# Reading a nanobody interface through its mutants

The target is a YopX protein domain-containing protein from Alphaproteobacteria.

Target sequence: MNLIYPINFVGHDEWMESGYEPKLAHGDVITRDGEVLGNWRVVDYDHEDEYSSGQFEFLLDGESVVKFAEGFAMLDVRTSRGLALSNLTRTIREWHENE

Starting nanobody, numbered sequentially rather than by an antibody scheme: EVQLLESGGGLVQPGGSLRLSCAASGFTFKKYFMSWVRQAPGKGPEWVSGISSNTDKIYYADSVQGRFTISRDNSKNTLYLQMNSLRAEDTAVYYCARTGMFFGFGGEYSYFFASRGQGTLVTVSS

Nothing here has been tested at the bench: all structures and effects on binding are computer predictions.

1. Does Gly100Leu, at a CDR3 glycine that only grazes the target's Met1 and Leu3, leave binding intact? No, it impairs predicted binding, and the starting design remains the current lead. The mutant cannot be placed reliably on the target. There may be little room for a side chain here, or the loop may need glycine's flexibility.

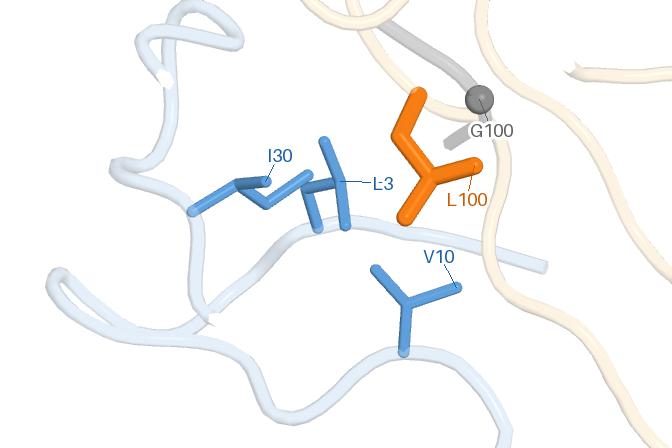
Gly100Leu, with the old residue in gray, the new one in orange, and the target's Leu3, Val10 and Ile30 in blue. These views use one predicted model apiece and draw its polar contacts as dashes; the discussion ignores those that don't recur across predictions.

2. Do Ser52Lys and Tyr59Arg reduce the nanobody's affinity? In CDR2, Ser52 hydrogen-bonds to the target's Asp28, while Tyr59 bonds to that aspartate's side chain and backbone and rests against target Met1 and Val10. Yes, predicted affinity falls sharply, and no dependable pose emerges. Positive charges look like natural partners for an aspartate, but they probably cannot reproduce the geometry of these hydroxyl bonds.

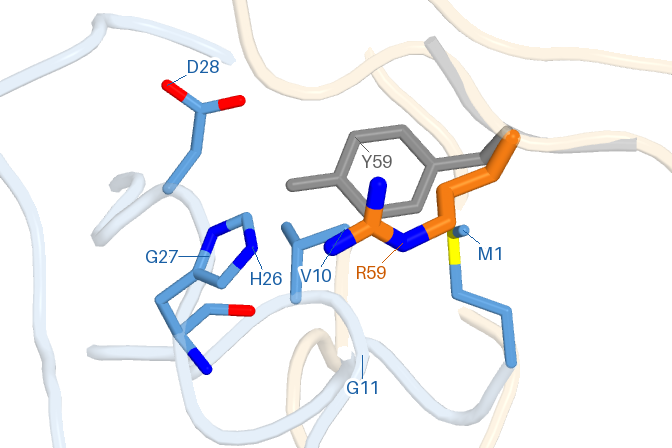
Tyr59Arg, overlaid on the earlier pose, with target Met1, Val10 and Asp28.

3. Do Ser52Pro and Tyr59Gly, replacing the same partners of target Asp28, do anything to binding at all? Yes, they are predicted to weaken it greatly, leaving no clear binding position. Both hydroxyls and the aromatic ring are gone, and proline may also distort CDR2. The paired change cannot tell us which matters most.

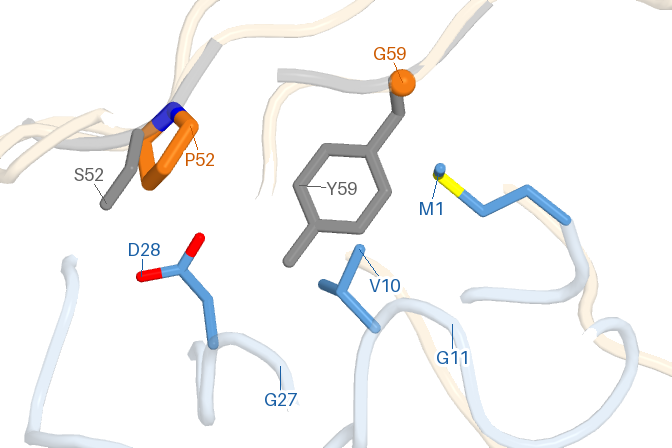
Ser52Pro and Tyr59Gly, overlaid on the earlier pose, with target Val10, Gly27 and Asp28.

4. Is binding stronger or weaker with Lys57Val and Arg98Ser? Lys57 in CDR2 lies against the target's Gly27 and Asp28, and Arg98 in CDR3 forms a salt bridge with target Asp33. The prediction is much weaker, with no trustworthy structure to inspect. Each mutation removes a positive charge beside an acidic residue, so either or both could be responsible.

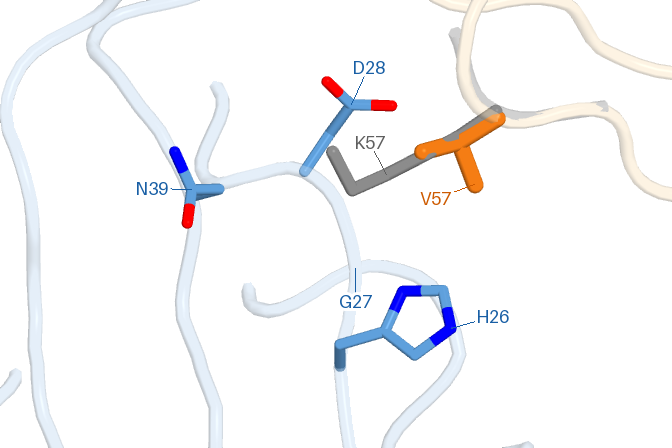
Lys57Val, overlaid on the earlier pose, with target His26, Gly27 and Asp28.

5. Do Phe33Leu and Met101Tyr undermine what the current lead does well? Phe33 in CDR1 touches the target's Met1, Val10, Asp28 and Ile30 and shares a backbone hydrogen bond with its Gly34, while Met101 in CDR3 meets target Asn2, Leu3 and Ile4. No, the mutant keeps pace in the prediction, though it is not carried forward. In a shifted pose, Leu33 retains target Asp28, Ile30 and the backbone bond, and Tyr101 meets target Leu3 and Asn8. The binder's Trp47 and Tyr59 also leave target Met1, suggesting that contact there is dispensable.

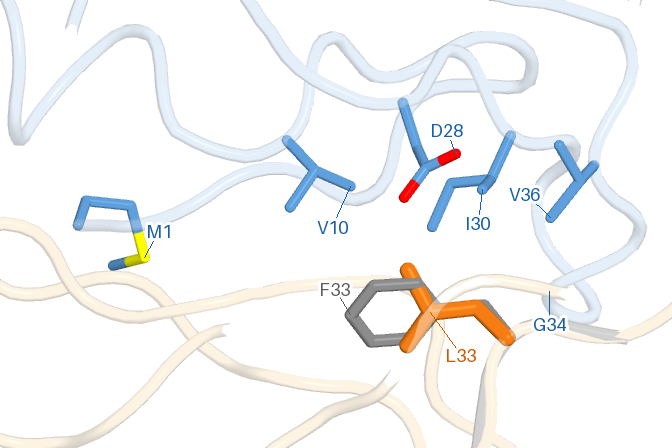
Phe33Leu, with target Met1, Val10, Asp28, Ile30 and Gly34.

6. Does Gly106His, at a CDR3 position with no lasting target contact, leave binding intact? No, modelled binding suffers, and the pose becomes uncertain. Direct contacts do not explain this. Glycine may let the loop bend in a way that larger residues resist.

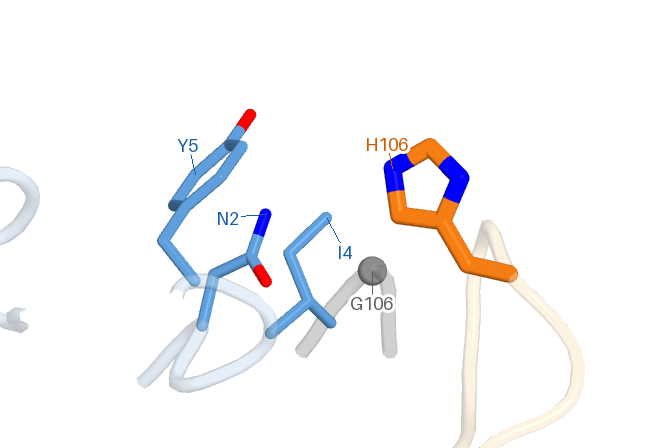
Gly106His, overlaid on the earlier pose, with target Asn2, Ile4 and Tyr5.

7. Does Arg98Gly, replacing the salt-bridge partner of target Asp33, reduce affinity? Yes, computed affinity drops steeply, and no convincing complex forms. This time the arginine changes alone, which shows that the position matters in its own right. The lost charge pair is the likeliest cause, though glycine could also loosen the base of CDR3.

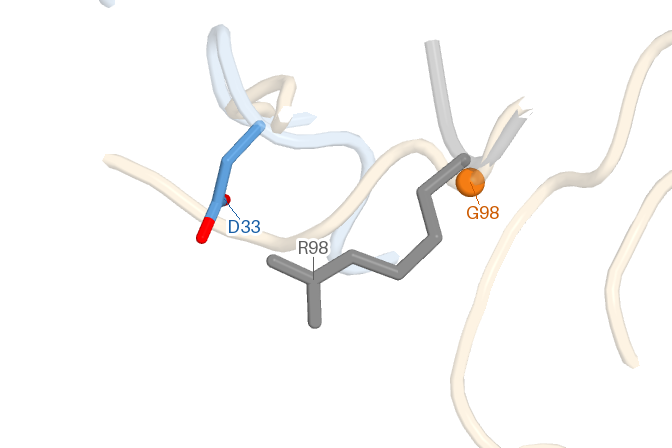
Arg98Gly, overlaid on the earlier pose, with target Asp33.

8. Does Gly100Arg, back at the glycine that brushes target Met1 and Leu3, affect binding at all? Yes, it weakens predicted binding severely and leaves the placement unresolved. With leucine also unfavorable, a need for a small or flexible residue fits both results. Arginine's length and charge may add to the penalty.

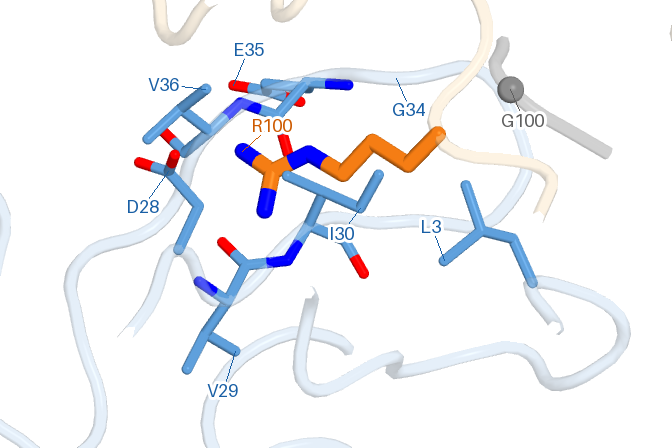
Gly100Arg, overlaid on the earlier pose, with target Leu3, Asp28, Ile30 and Gly34.

9. Which word fits binding with Tyr59Lys and Gly106Tyr, stronger or weaker? Tyr59 bonds to target Asp28 and touches its Met1 and Val10, whereas Gly106 has no regular partner. Far weaker, the prediction says, and it offers no reliable new contacts. Lysine probably cannot stand in for the ring and hydroxyl, but replacing Gly106 has already proved costly, so the causes cannot be separated.

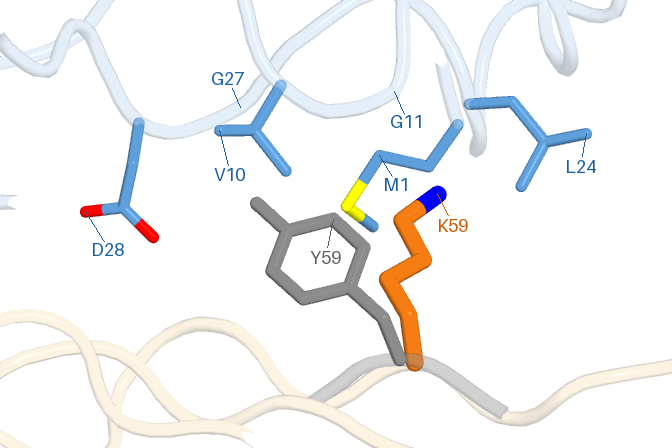
Tyr59Lys, overlaid on the earlier pose, with target Met1, Val10 and Asp28.

10. Do Tyr32Trp and Tyr111Thr undermine the current lead? Tyr32 in CDR1 lies along the target's Asp33, Gly34 and Glu35, and Tyr111 in CDR3 leans on target Arg32. Yes, they are predicted to undermine it badly, with no settled pose. Tryptophan may be too bulky for this target loop, or threonine too short to reach the arginine.

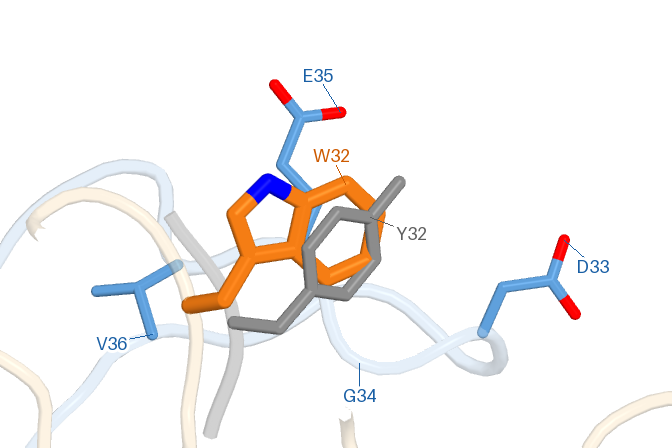
Tyr32Trp, with target Asp33, Gly34, Glu35 and Val36.

11. Do Ser53Asn and Met101Tyr leave binding intact? Ser53 in CDR2 touches target Val36, and Met101 lies against target Asn2, Leu3 and Ile4. Yes, and predicted binding improves, making this mutant the current lead. Asn53 keeps the Val36 contact and adds a hydrogen bond to target Asp61, while Tyr101 only skims target Leu3 and Arg32. The longer amide's new bond is a plausible benefit, but neither mutation is isolated. The gain comes despite the binder's Ser52 losing its bond to target Asp28, and the binder's Asp56 now sitting near that like charge.

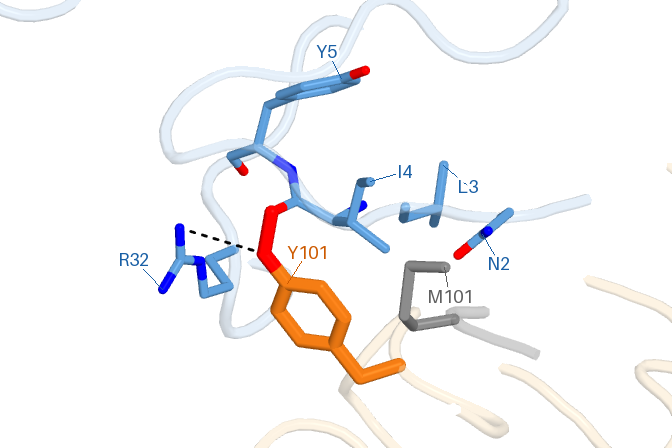
Met101Tyr, with target Asn2, Leu3, Ile4 and Arg32.

12. Do Asn53Met and Tyr59His reduce affinity? Asn53 engages target Val36 and Asp61, while Tyr59 touches target Val10 and bonds to Asp28. Yes, affinity is expected to fall a long way, and the mutant has no well-defined pose. Methionine lacks the hydrogen-bonding amide, and histidine probably cannot reach as far as the tyrosine hydroxyl.

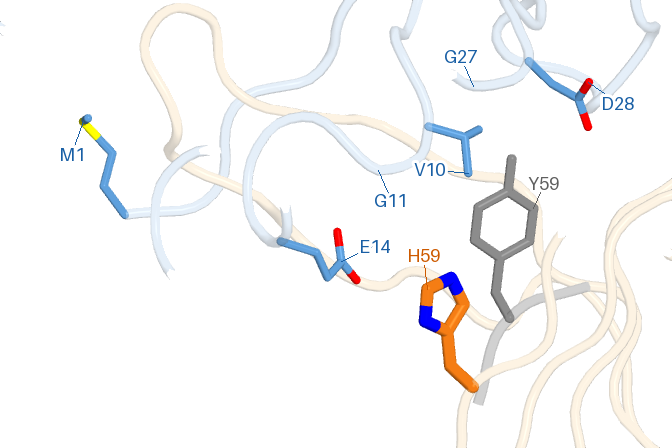
Tyr59His, with target Val10, Gly27 and Asp28.

13. Do Phe102Pro and Phe112Tyr, both in CDR3, do anything to binding? In the current lead, Phe102 touches target Met1, and Phe112 has no consistent contact. Yes, they strengthen modelled binding, and both are carried forward. The pose shifts, and Tyr112 takes over from Tyr111 against target Arg32. The binder's Thr99 now meets target Asp33, while Tyr101 reaches target Val10 and bonds to the backbone of Gly11. Proline may stiffen the loop in a useful shape, though the credit belongs to the pair.

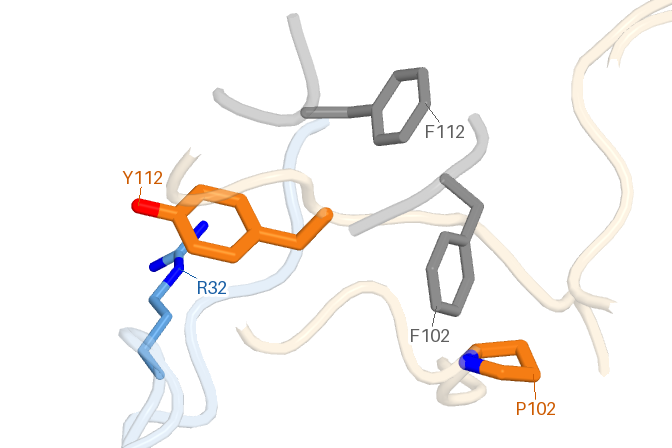
Phe102Pro and Phe112Tyr, with target Arg32 and the earlier binder overlaid on the new pose.

14. Is binding stronger or weaker with Thr99Gly, which removes the CDR3 side chain resting on target Asp33? Stronger, by prediction, and this mutant becomes the current lead. Gly99 makes only glancing contact with target Asp33 and Gly34, so added packing does not explain the gain. Removing a branched side chain may relieve crowding or let the binder's backbone relax.

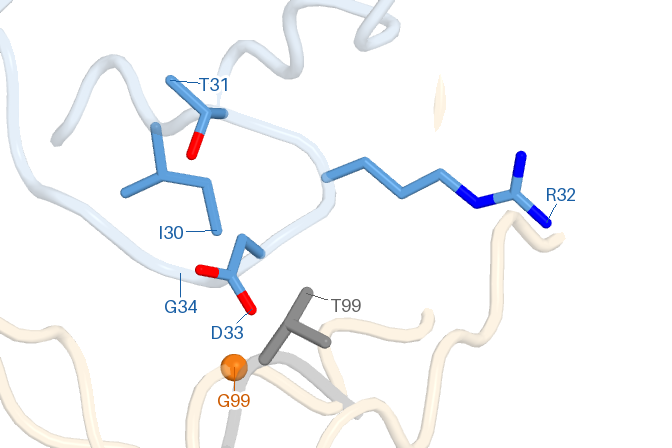
Thr99Gly, with target Arg32, Asp33 and Gly34.

15. Does Gly99Arg, at that same light contact with target Asp33 and Gly34, undermine the current lead? Yes, predicted binding deteriorates greatly, with no credible arrangement of the pair. Glycine, threonine and arginine rank in order from smallest to largest here, suggesting that space matters more than an extra charge near the aspartate.

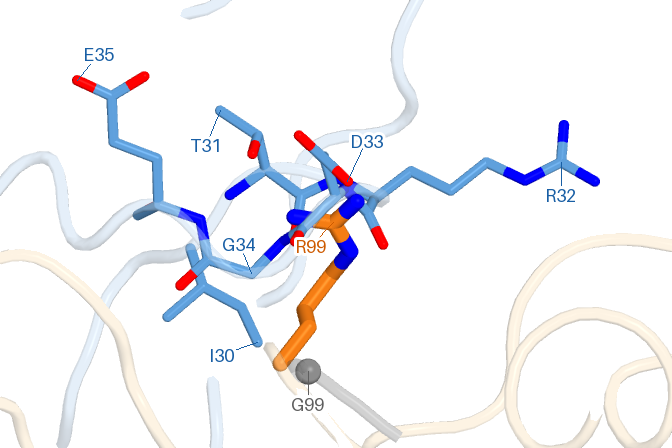
Gly99Arg, overlaid on the earlier pose, with target Arg32, Asp33 and Gly34.

16. Does Tyr101Val, replacing a ring that sits against target Val10, leave binding intact? Yes, computed binding is essentially untouched, and the current lead keeps its tyrosine. As the pose shifts, Val101 contacts target Val10 and Ile30, and the binder's Lys57 picks up target His26. A small hydrophobic side chain seems to serve this nonpolar patch about as well as a ring.

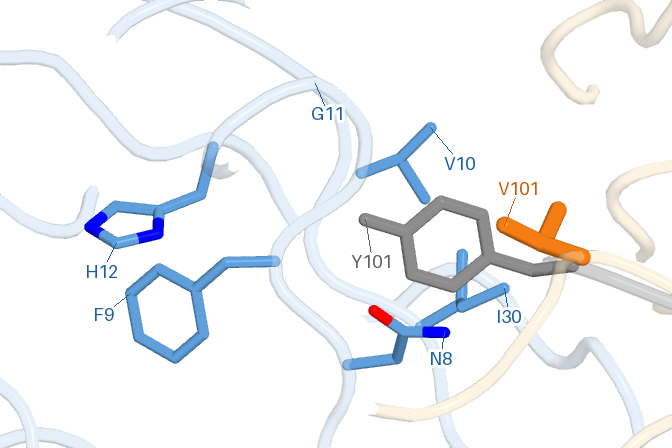
Tyr101Val, with target Asn8, Val10, Gly11 and Ile30.

17. Does Asn53Ser, restoring serine where asparagine touches target Val36 and bonds to Asp61, reduce affinity? No, predicted affinity holds steady, and Asn53 stays in the current lead. In an altered pose, Ser53 bonds to target Asp28, and the binder's Lys31 forms a salt bridge with target Asp61. Its Phe33 trades packing against target Val10 and Asp28 for Gly34. The new contacts may compensate, so the asparagine's bond does not appear essential.

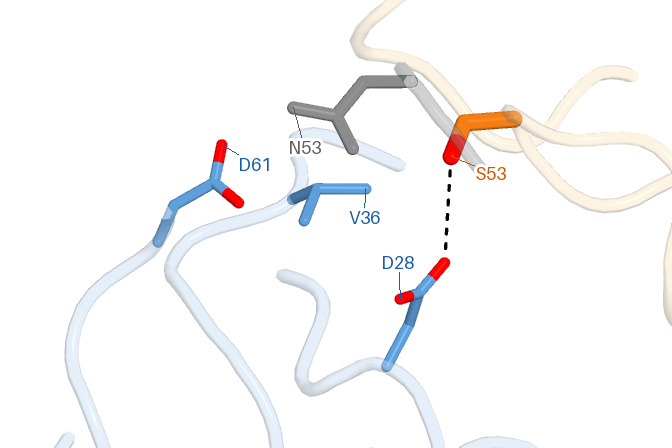
Asn53Ser, with target Asp28, Val36 and Asp61.

18. Does Lys31Pro, at a CDR1 residue whose backbone hydrogen-bonds to that of target Val36, change binding at all? Yes, it weakens modelled binding substantially. The backbone bond survives, and Pro31 touches target Glu35, but the pose moves and the binder's Phe33 loses target Val10, Asp28 and Ile30. Lys57 gains a salt bridge to target Asp28, and Phe105 meets target Asp13 and Glu17. Proline may reshape CDR1, sacrificing central packing that these additions cannot replace.

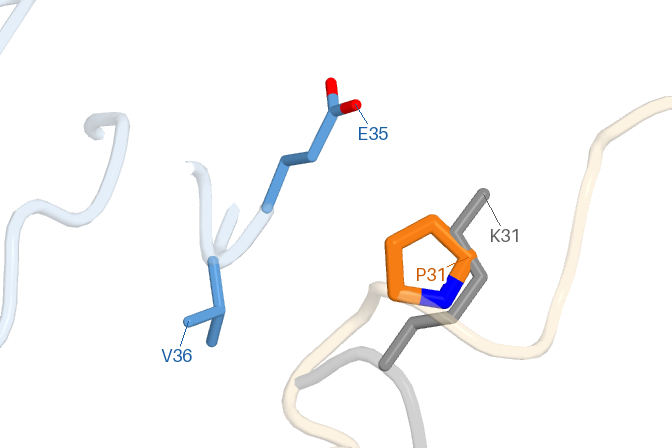
Lys31Pro, with target Glu35 and Val36.

19. Is binding stronger or weaker with Tyr59Asn, at the residue that covers target Val10 and bonds to Asp28? Much weaker, according to the prediction. Asn59 scarcely reaches the valine and makes no bond to the aspartate, which also loses contact with the binder's Phe33. This single mutation suggests that polarity is not enough: the position seems to need tyrosine's reach and packing surface.

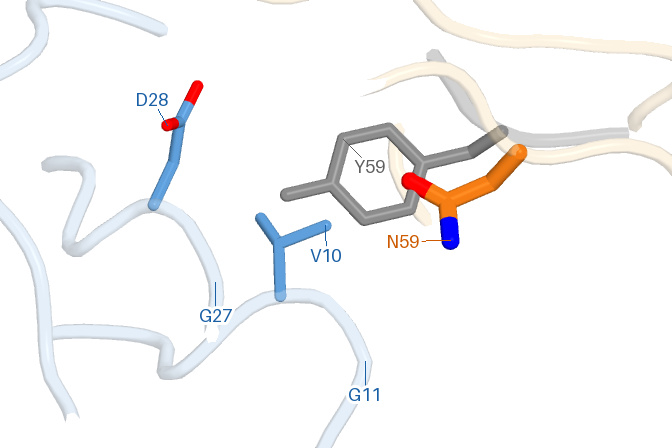
Tyr59Asn, with target Val10, Gly11, Gly27 and Asp28.

The best design overall is mutant 14, which carries Ser53Asn, Thr99Gly, Met101Tyr, Phe102Pro and Phe112Tyr. Its predicted binding is far better than the starting design's, although its interface is modelled with only moderate confidence.

Final sequence: EVQLLESGGGLVQPGGSLRLSCAASGFTFKKYFMSWVRQAPGKGPEWVSGISNNTDKIYYADSVQGRFTISRDNSKNTLYLQMNSLRAEDTAVYYCARGGYPFGFGGEYSYYFASRGQGTLVTVSS

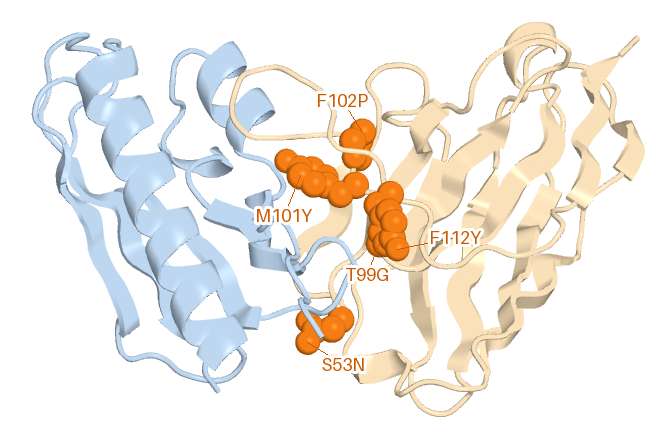
The whole final complex, with the target in pale blue, the binder in pale orange, and side chains that differ from the start as orange spheres.

For this target, the predictions favor a binder anchored by Tyr59, with its ring on target Val10 and its hydroxyl at Asp28, and by Arg98, paired with target Asp33. In CDR1, they favor Lys31 and Phe33 making backbone bonds to target Val36 and Gly34, with Tyr32 lying along the target's loop. Position 33 suits a hydrophobic side chain against target Ile30, and leucine is tolerated there alongside Met101Tyr.

In CDR3, glycine is the best of the residues tried at 99, 100 and 106, and Pro102 is favored together with Tyr112, which rests on target Arg32. There is more freedom at binder position 53, where asparagine or serine can supply a hydrogen bond, and at 101, where tyrosine or valine can cover target Val10. The predictions argue against adding bulk at those glycines, placing proline at 31, replacing either anchor, or introducing a positive charge merely because an acidic residue is nearby.